The target is an archaeal cysteine hydrolase, or possibly one domain of it, with this sequence: MTNVEFYGKNVNLDKTGIVLVDMQYSYLKEYSLKDVFFMREAQKDILQIAVDKNYPLGVLESIWDKRTDSELRDLINNVQRKKYFKKEKMDGFSNEKLYPWLKKMNLETLCFMGIHTNQCVLETAKSAKDYGFHIILARQLTKGIASSKNFFKSINWFRYNGVYTKNYKEIVELLNKK

The starting design is a minibinder of 78 residues: NKEPTPKERKEQGKKVIKAIKYALKEYAKELDEEDREDFGAIINLFFIDGISYQEFQDNVKVVLEESVGPNVPYSEVF

Backbone model:
């Protein structure tokens, strides 16, 4: 059992999983190639740790778009404990199989990655919080619609309802302690 | 509180630009490129999307608290 203090919270790394949200073609086109590149490279670092340290991975996909980005899929294929969940709504828990699977994996803490911070990621994280999961997010692991009025409010939501960091390398460091 | 008049909104716009310029100069060492892009988005939210002056201030505080810390003298920023 590996318990680590992280921003004043106790994190049990043996009960920690990763949720990747909507890294799909049409949604990614809303961002510059530079922004997608930097976010995706940060996400690859987290996925490689999931491969190396056997962290469970839930992959959310909107039914309205293509498959998860091919560079990410290449790494996801190597993750031992993974499952894809298709959703029709912003909230990933609208797929009724998501919660039972997270409980089957014995998870208490979810590290979110993907897009959009202030849409599907936010709505899914709110439901996760209501289910009793602890939430972790890093700025570099997600992108949002900054032209939307709720974007900065969503950052505050994560800060006050979970653990939010501007430096995703802290998440890399955390997850490597297992 | 009442909706601002057009004249009051114009004065708020001057304060918005002044506050952003102040923050960019005062906290240049703490702010990275992503923070500067965030300030650009906040400016657009005010001038294009019409958020209130209070919402503008709240959004700036999100950026500065994260990048500078909890002890920013906001009376000097705004």
């Amino acid at each position: 059992m590996t318990n680590v203090e992280f921003y004043g919270k106790n994190v049990n790394l043996d009960k920690t999983g990763i949720v990747l949200v909507d890294m799909q073609y049409s949604y990614l086109k809303e961002y510059s190639l530079k922004d997608v590149f930097f976010m995706r490279e940060a996400q690859k670092d987290i996925l490689q740790i999931a491969v190396d340290k056997n962290y469970p991975l839930g992959v959310l996909e909107s039914i309205w778009d293509k498959r998860t980005d091919s560079e990410l899929r290449d790494l996801i294929n190597n993750v031992q404990r993974k499952k894809y969940f298709k959703k029709e709504k912003m909230d990933g828990f609208s797929n009724e199989k998501l919660y039972p699977w997270l409980k089957k994996m014995n998870l208490e803490t979810l590290c979110f990655m993907g897009i959009h911070t202030n849409q599907c990621v936010l709505e899914t994280a709110k439901s996760a919080k209501d289910y009793g999961f602890h939430i972790i997010l890093a700025r570099q692991l997600t992108k949002g619609i900054a032209s939307s009025k709720n974007f900065f409010k969503s950052i505050n939501w994560f800060r006050y309802n979970g653990v939010y960091t501007k430096n995703y390398k802290e998440i890399v460091e955390l997850l490597n302690k297992k | 509180n009442k909706e601002p008049t057009p004249k009051e909104r114009k004065e708020q716009g001057k304060k918005v630009i002044k506050a952003i310029k102040y923050a960019l100069k005062e906290y240049a060492k703490e702010l990275d490129e992503e923070d500067r892009e965030d300030f650009g988005a906040i400016i657009n939210l005010f001038f294009i999307d019409g958020i209130s002056y209070q919402e503008f201030q709240d959004n700036v505080k999100v950026v500065l608290e994260e990048s500078v810390g909890p002890n920013v003298p906001y009376s000097e920023v705004f």

The site on the target is rich in positive charge, with Lys34, Arg139, Lys149, Lys153, Arg159 and Lys166 set around a loop (Ala146 to Lys149) and a helix bearing Phe152 and Ile155. The binder presents its second and third helices to this surface, with acidic side chains facing the basic ones and mostly nonpolar side chains around the target's Phe152. All structures and binding outcomes here are computed, not measured. Each round mutates the running best, initially the starting design, and is compared with it.

Round 1 changes asparagine 59 to methionine in the binder's third helix, where the asparagine rests against the target's Phe152. As a result, predicted affinity decreases, and the mutation is dropped. The model cannot place the variant with confidence, so its contacts are unknown. Methionine often suits an aromatic neighbor, but it may be too long for this space.

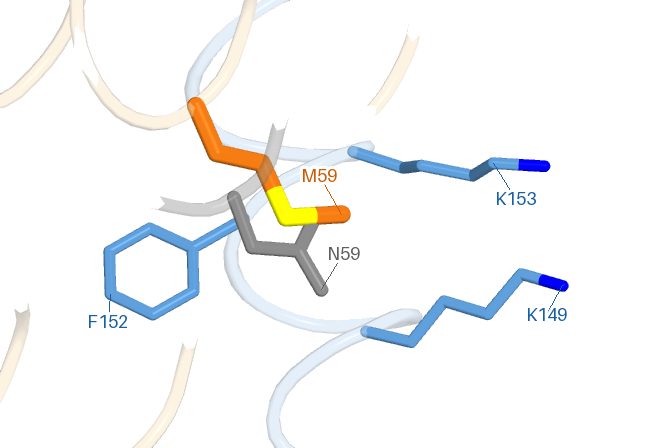
Asparagine 59 to methionine near the target's Lys149, Phe152 and Lys153, with the old side chain gray, the new one orange and target residues blue. The close-ups each come from a single predicted structure, whose polar contacts are dashed; a bond that most other predictions lack is treated as absent in the text.

Round 2 changes glutamate 65 to phenylalanine, also in the third helix. The glutamate forms a salt bridge with the target's Arg159. The phenylalanine form is predicted to grip the target less tightly and is set aside. No reliable pose emerges, but a ring probably makes a poor substitute for a negative charge beside this arginine.

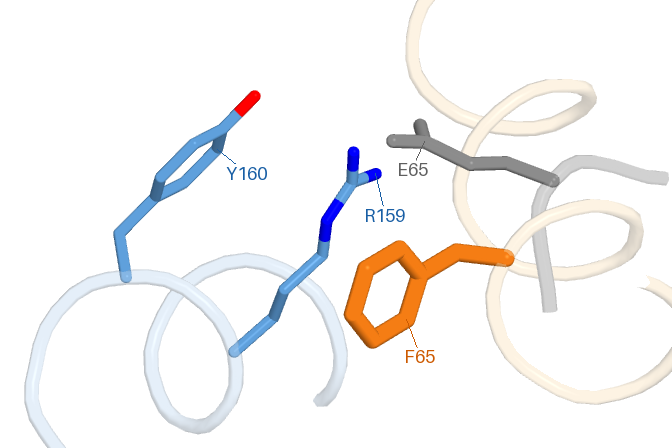
Glutamate 65 to phenylalanine, with the target's Arg159 and Tyr160.

Round 3 combines asparagine 59 to histidine with valine 62 to isoleucine. Both original residues touch the target's Phe152, and the valine also meets Ile155. In the model, this variant engages the target less strongly than the running best does, and its placement is uncertain. Both replacements add bulk and could crowd Phe152, although their effects cannot be separated. Neither is kept.

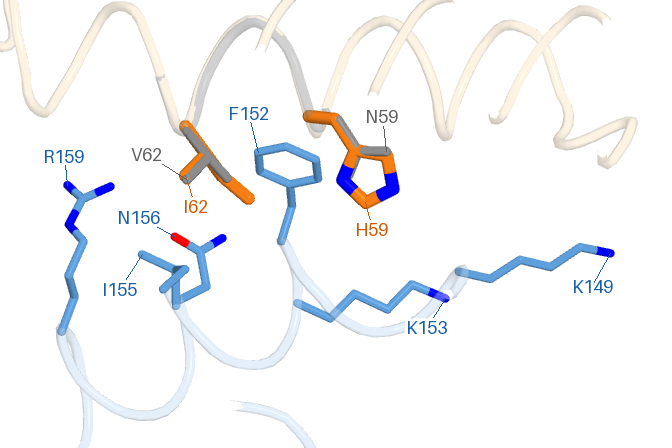
Asparagine 59 to histidine and valine 62 to isoleucine, laid onto the earlier pose beside the target's Lys149, Phe152, Lys153, Ile155, Asn156 and Arg159.

Round 4 changes glutamate 33 to aspartate in the second helix, where the glutamate pairs with the target's Lys34. According to the prediction, the binder is about as good at holding the target as before, so the running best stands. The shorter acid has no lasting partner, while the binder's Val62 gains a backbone hydrogen bond to the target's Arg159. The bridge to Lys34 appears dispensable.

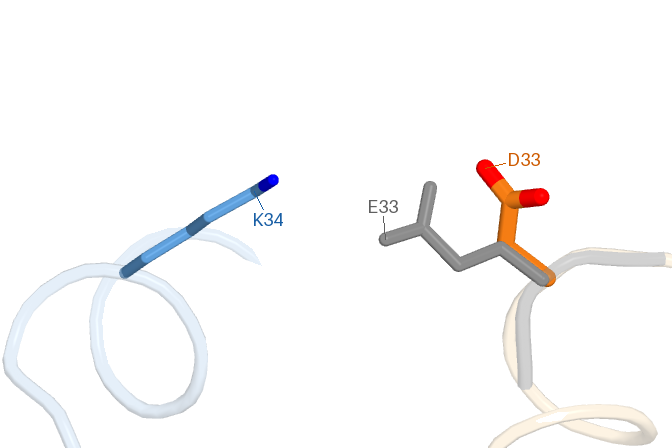
Glutamate 33 to aspartate, with the target's Lys34.

Round 5 changes alanine 41 to isoleucine. This second-helix alanine lies against the target's Ala146. The computed call is that binding is down, and the alanine stays. There is no trustworthy pose to inspect, but two alanines in contact imply a close approach, which a larger side chain could obstruct.

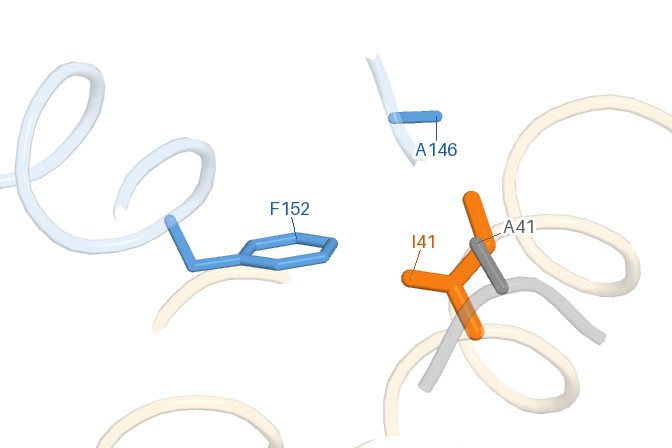
Alanine 41 to isoleucine, with the target's Ala146 and Phe152.

Round 6 changes isoleucine 51 to alanine in the loop after the second helix. The isoleucine leans on the target's Lys149. Predicted affinity shows a decline from the running best, and the mutation is discarded. The variant has no dependable docked position. Lysine has a hydrocarbon stem beneath its charged tip, and alanine is probably too small to cover it.

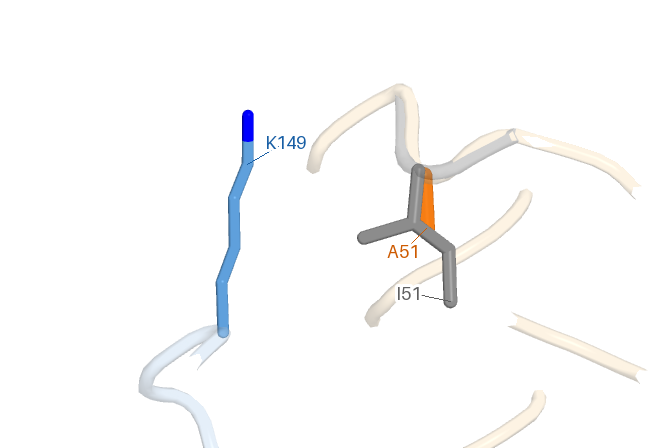
Isoleucine 51 to alanine, laid onto the earlier pose beside the target's Lys149.

Round 7 changes alanine 41 to methionine, again opposite the target's Ala146. With this mutation, predicted affinity falls and the pose is unresolved, so it is not retained. Methionine is flexible and unbranched, yet it fares as isoleucine did, which points to size more than shape as the difficulty.

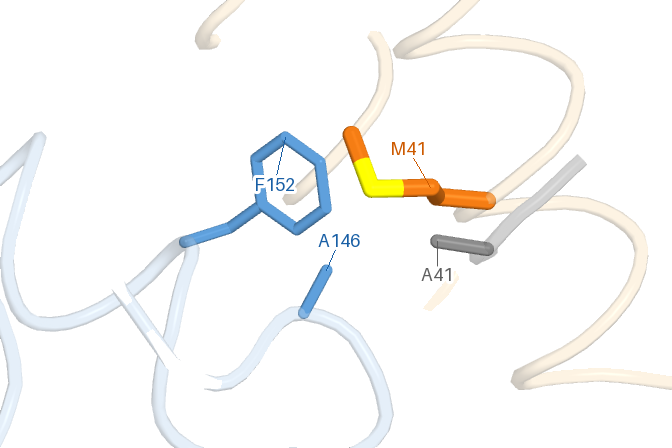
Alanine 41 to methionine, with the target's Ala146 and Phe152.

Round 8 pairs alanine 41 to leucine with glutamate 65 to arginine, altering the contact with the target's Ala146 and the salt bridge to its Arg159. The double mutant is expected to grip less tightly and is dropped, with no credible pose. Leucine may crowd the target's loop, and arginine would face a like charge. Either could be responsible.

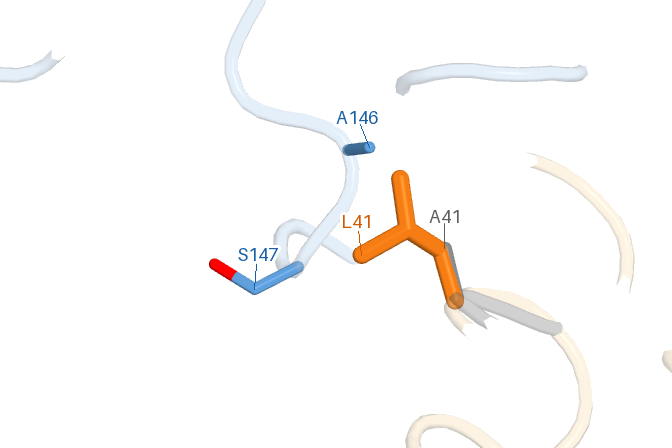
Alanine 41 to leucine, laid onto the earlier pose beside the target's Ala146 and Ser147.

Round 9 changes aspartate 32 to glutamate in the loop before the second helix. The aspartate makes a salt bridge with the target's Lys166. The modelled variant engages the target less strongly than the running best does and is not kept. Its position on the target is unclear. Since the charge is unchanged, the extra length or an altered loop conformation may be the cause.

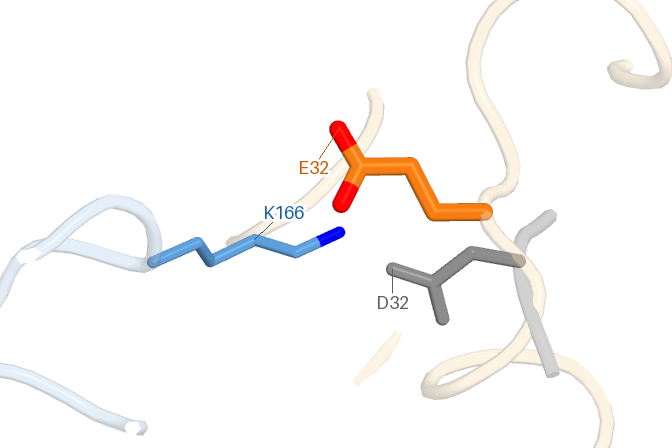
Aspartate 32 to glutamate, with the target's Lys166.

Round 10 changes leucine 45 to valine. From the second helix, the leucine reaches the target's Ser147, Lys149 and Phe152. According to the prediction, valine makes the binder worse at holding the target, so leucine remains. The model settles on no convincing arrangement. Valine is shorter and less comfortable in a helix, so leucine's particular shape probably matters.

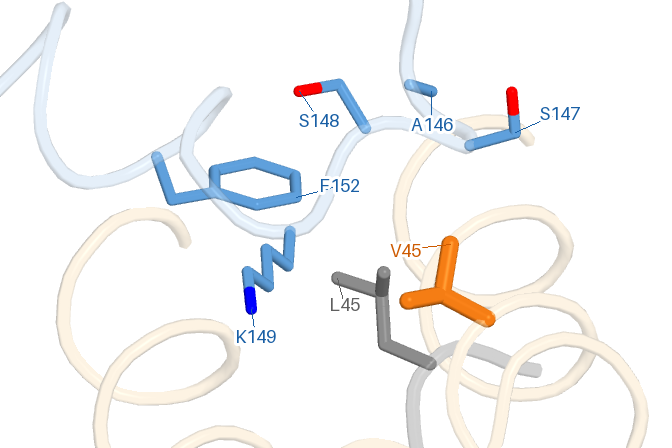
Leucine 45 to valine, with the target's Ala146, Ser147, Ser148, Lys149 and Phe152.

Round 11 combines glutamate 34 to histidine with glutamate 37 to tyrosine in the second helix. The binder's Glu34 lies along the target's Arg139 and forms a salt bridge with it, while its Glu37 sits near a like charge, the target's Asp35. The computed call for the pair is that binding is down, and both are dropped. With the pose in doubt, one can only suggest that losing the bridge, or adding bulk, outweighs any relief from repulsion.

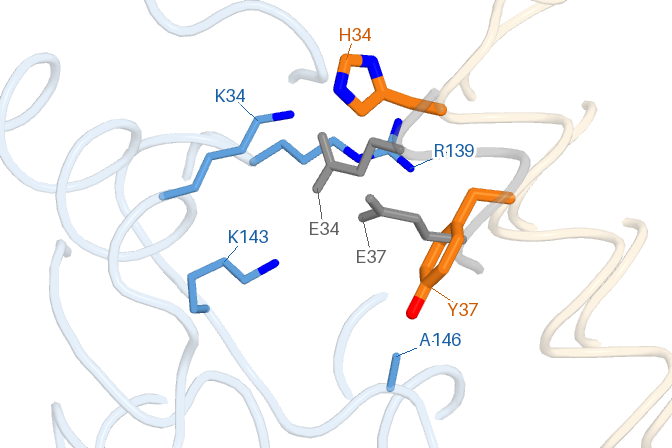
Glutamate 34 to histidine and glutamate 37 to tyrosine, with the target's Lys34, Arg139, Lys143 and Ala146.

Round 12 changes aspartate 49 to lysine in the second helix, where the aspartate is linked to the target's Lys149 by a backbone hydrogen bond. Predicted affinity shows an improvement, and this variant becomes the running best. The new lysine only brushes the target's Ser147 and Lys149. These contacts do not explain the gain, and charge alone would argue against it.

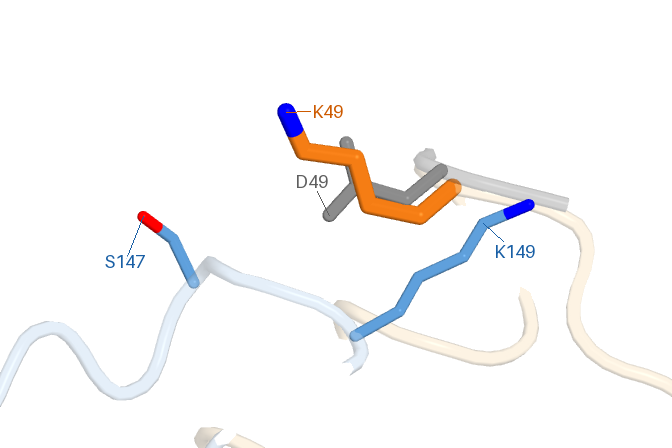
Aspartate 49 to lysine, with the target's Ser147 and Lys149.

Round 13 combines aspartate 35 to leucine with leucine 45 to methionine, both in the second helix. In the running best, the binder's Asp35 pairs with the target's Lys166, and its Leu45 touches the target's Ser147 and Phe152. As a result of these mutations, predicted affinity decreases sharply, and neither is kept. No firm pose is found. Removing a salt bridge while reshaping the packing at Phe152 could be doubly costly, but the share of each is unknown.

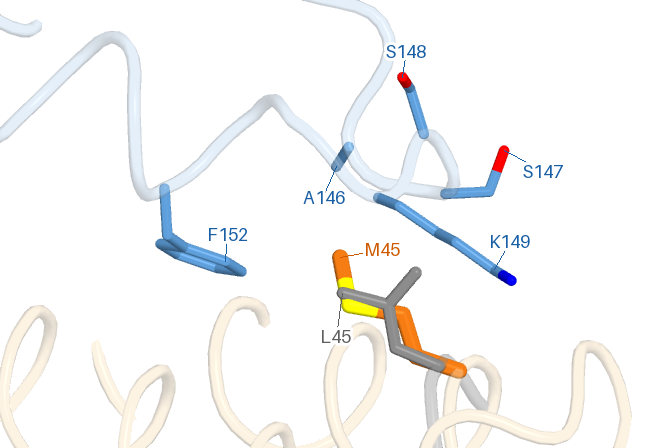
Leucine 45 to methionine, with the target's Ala146, Ser147, Ser148, Lys149 and Phe152.

Round 14 combines glutamate 65 to aspartate with glutamate 66 to tyrosine in the third helix. Both glutamates now form salt bridges with the target's Arg159, and Glu66 also lies against its Tyr164 and Lys166. This form is predicted to grip the target more tightly and becomes the running best.

Asp65 keeps the negative charge but only grazes Arg159. Tyr66 spreads across the target's Arg159, Tyr164, Thr165 and Lys166, and hydrogen bonds to the backbone of the latter two. Elsewhere, the binder's Asp32 gains a salt bridge to the target's Arg139. Broader packing at position 66 is a plausible reason, but neither mutation is tested alone.

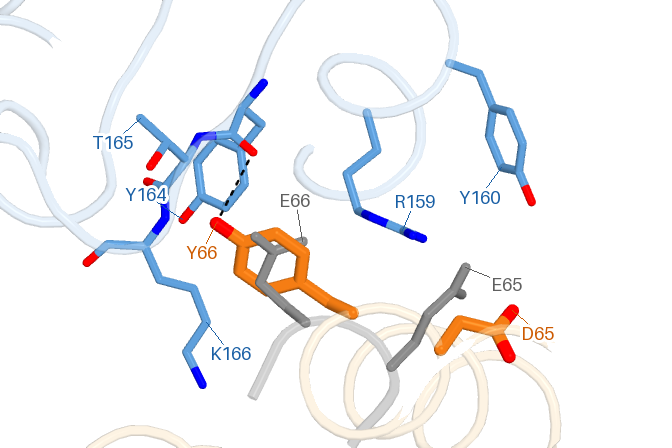
Glutamate 65 to aspartate and glutamate 66 to tyrosine, with the target's Arg159, Tyr160, Tyr164, Thr165 and Lys166.

Round 15 changes tyrosine 66 to leucine, replacing the ring that covers the target's Arg159 and Tyr164 to Lys166 and bonds to the backbone there. In the prediction, this variant engages the target more strongly than the running best does, and it takes that place.

Leu66 still packs against Arg159, Tyr164 and Lys166, without the hydrogen bonds, and the binder's Asp65 now forms a salt bridge with Arg159. The patch therefore seems to reward nonpolar contact with its aromatic ring and long side-chain stems. The more compact leucine may supply this while letting the neighboring acid meet the arginine.

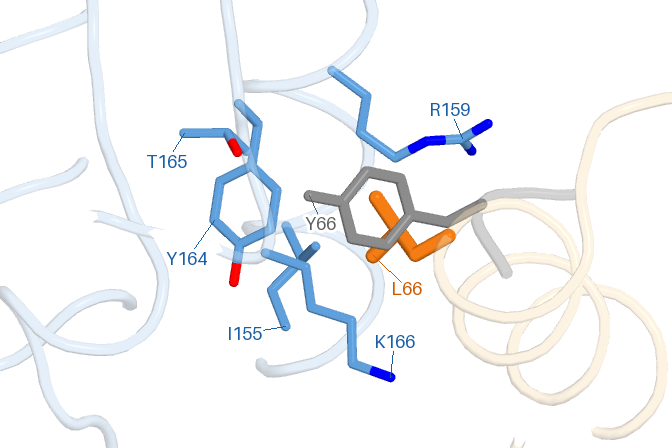
Tyrosine 66 to leucine, with the target's Ile155, Arg159, Tyr164, Thr165 and Lys166.

Round 16 changes glutamine 12 to glutamate in the first helix, where the glutamine has no persistent contact with the target. According to the prediction, the binder is essentially no better or worse at holding the target, and the mutation is not adopted. The glutamate also finds no partner, and is presumably too distant for its charge to matter.

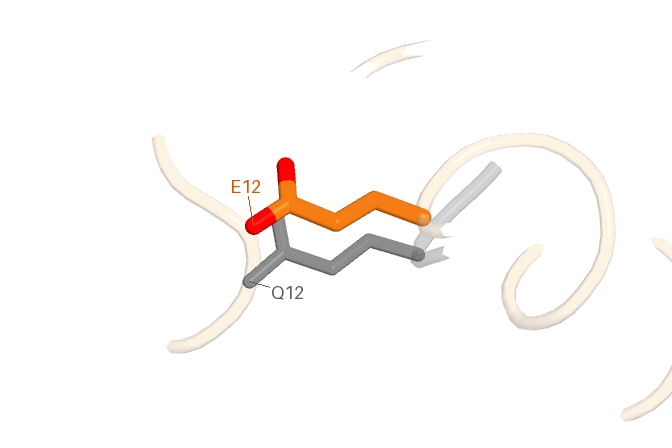
Glutamine 12 to glutamate, with no target residue close enough to be drawn.

Round 17 combines glutamine 12 to glutamate with phenylalanine 46 to tryptophan in the second helix. Neither original residue makes regular contact with the target. The computed call is that binding is roughly flat, and the running best is unchanged. Neither replacement engages the target, which likely explains the indifference.

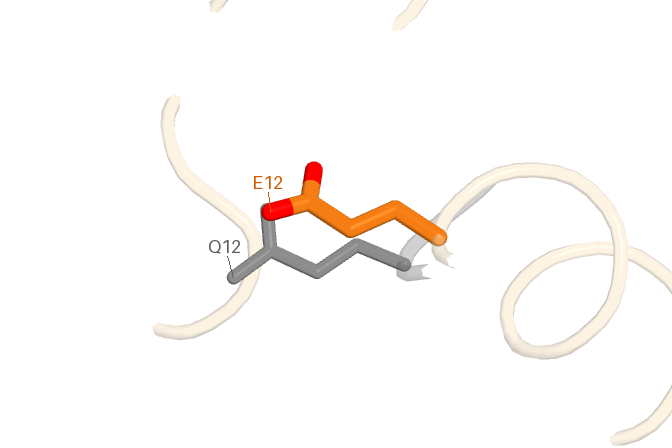
Glutamine 12 to glutamate, with no target residue within drawing range.

The best design overall comes from round 15 and carries aspartate 49 to lysine, glutamate 65 to aspartate and glutamate 66 to leucine. Its interface is modelled with confidence, and its predicted binding is far better than that of the starting design.

Its sequence is: NKEPTPKERKEQGKKVIKAIKYALKEYAKELDEEDREDFGAIINLFFIKGISYQEFQDNVKVVLDLSVGPNVPYSEVF

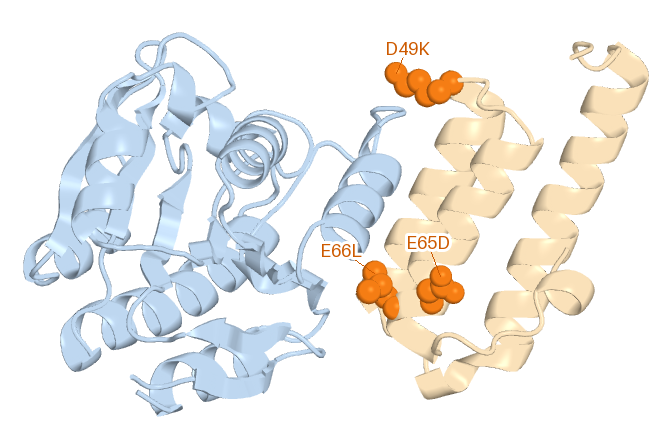
The whole final complex, with the target pale blue, the binder pale orange and the side chains that differ from the start as orange spheres.

For this target, the predictions favor a closely fitted core around Phe152, formed by the binder's Asp38, Ala41, Ile42, Leu45, Asn59 and Val63, with Val62 alongside on the target's Ile155 and Asn156. Position 41 does best small, position 45 as leucine and position 59 as asparagine. Beside the target's Lys149, they favor isoleucine over alanine at 51 and lysine over aspartate at 49, where the final model shows both packing and a backbone hydrogen bond. At 66 they favor leucine, lying against the target's Arg159, Tyr164 and Lys166.

Around this packing, the favored design places acids opposite the target's basic residues: Glu34, Asp35 and Asp38 at Arg139, Asp32 and Asp35 at Lys166, Glu55 at Lys153, and Asp65 at Arg159. The predictions argue against adding bulk at 41 or 59, shortening 45 or 51, lengthening 32 and removing the charge at 65. Variants lacking the acid at 34 or 35 also fare worse, though each carries another mutation. The changes tried at 12, 33 and 46 make little predicted difference.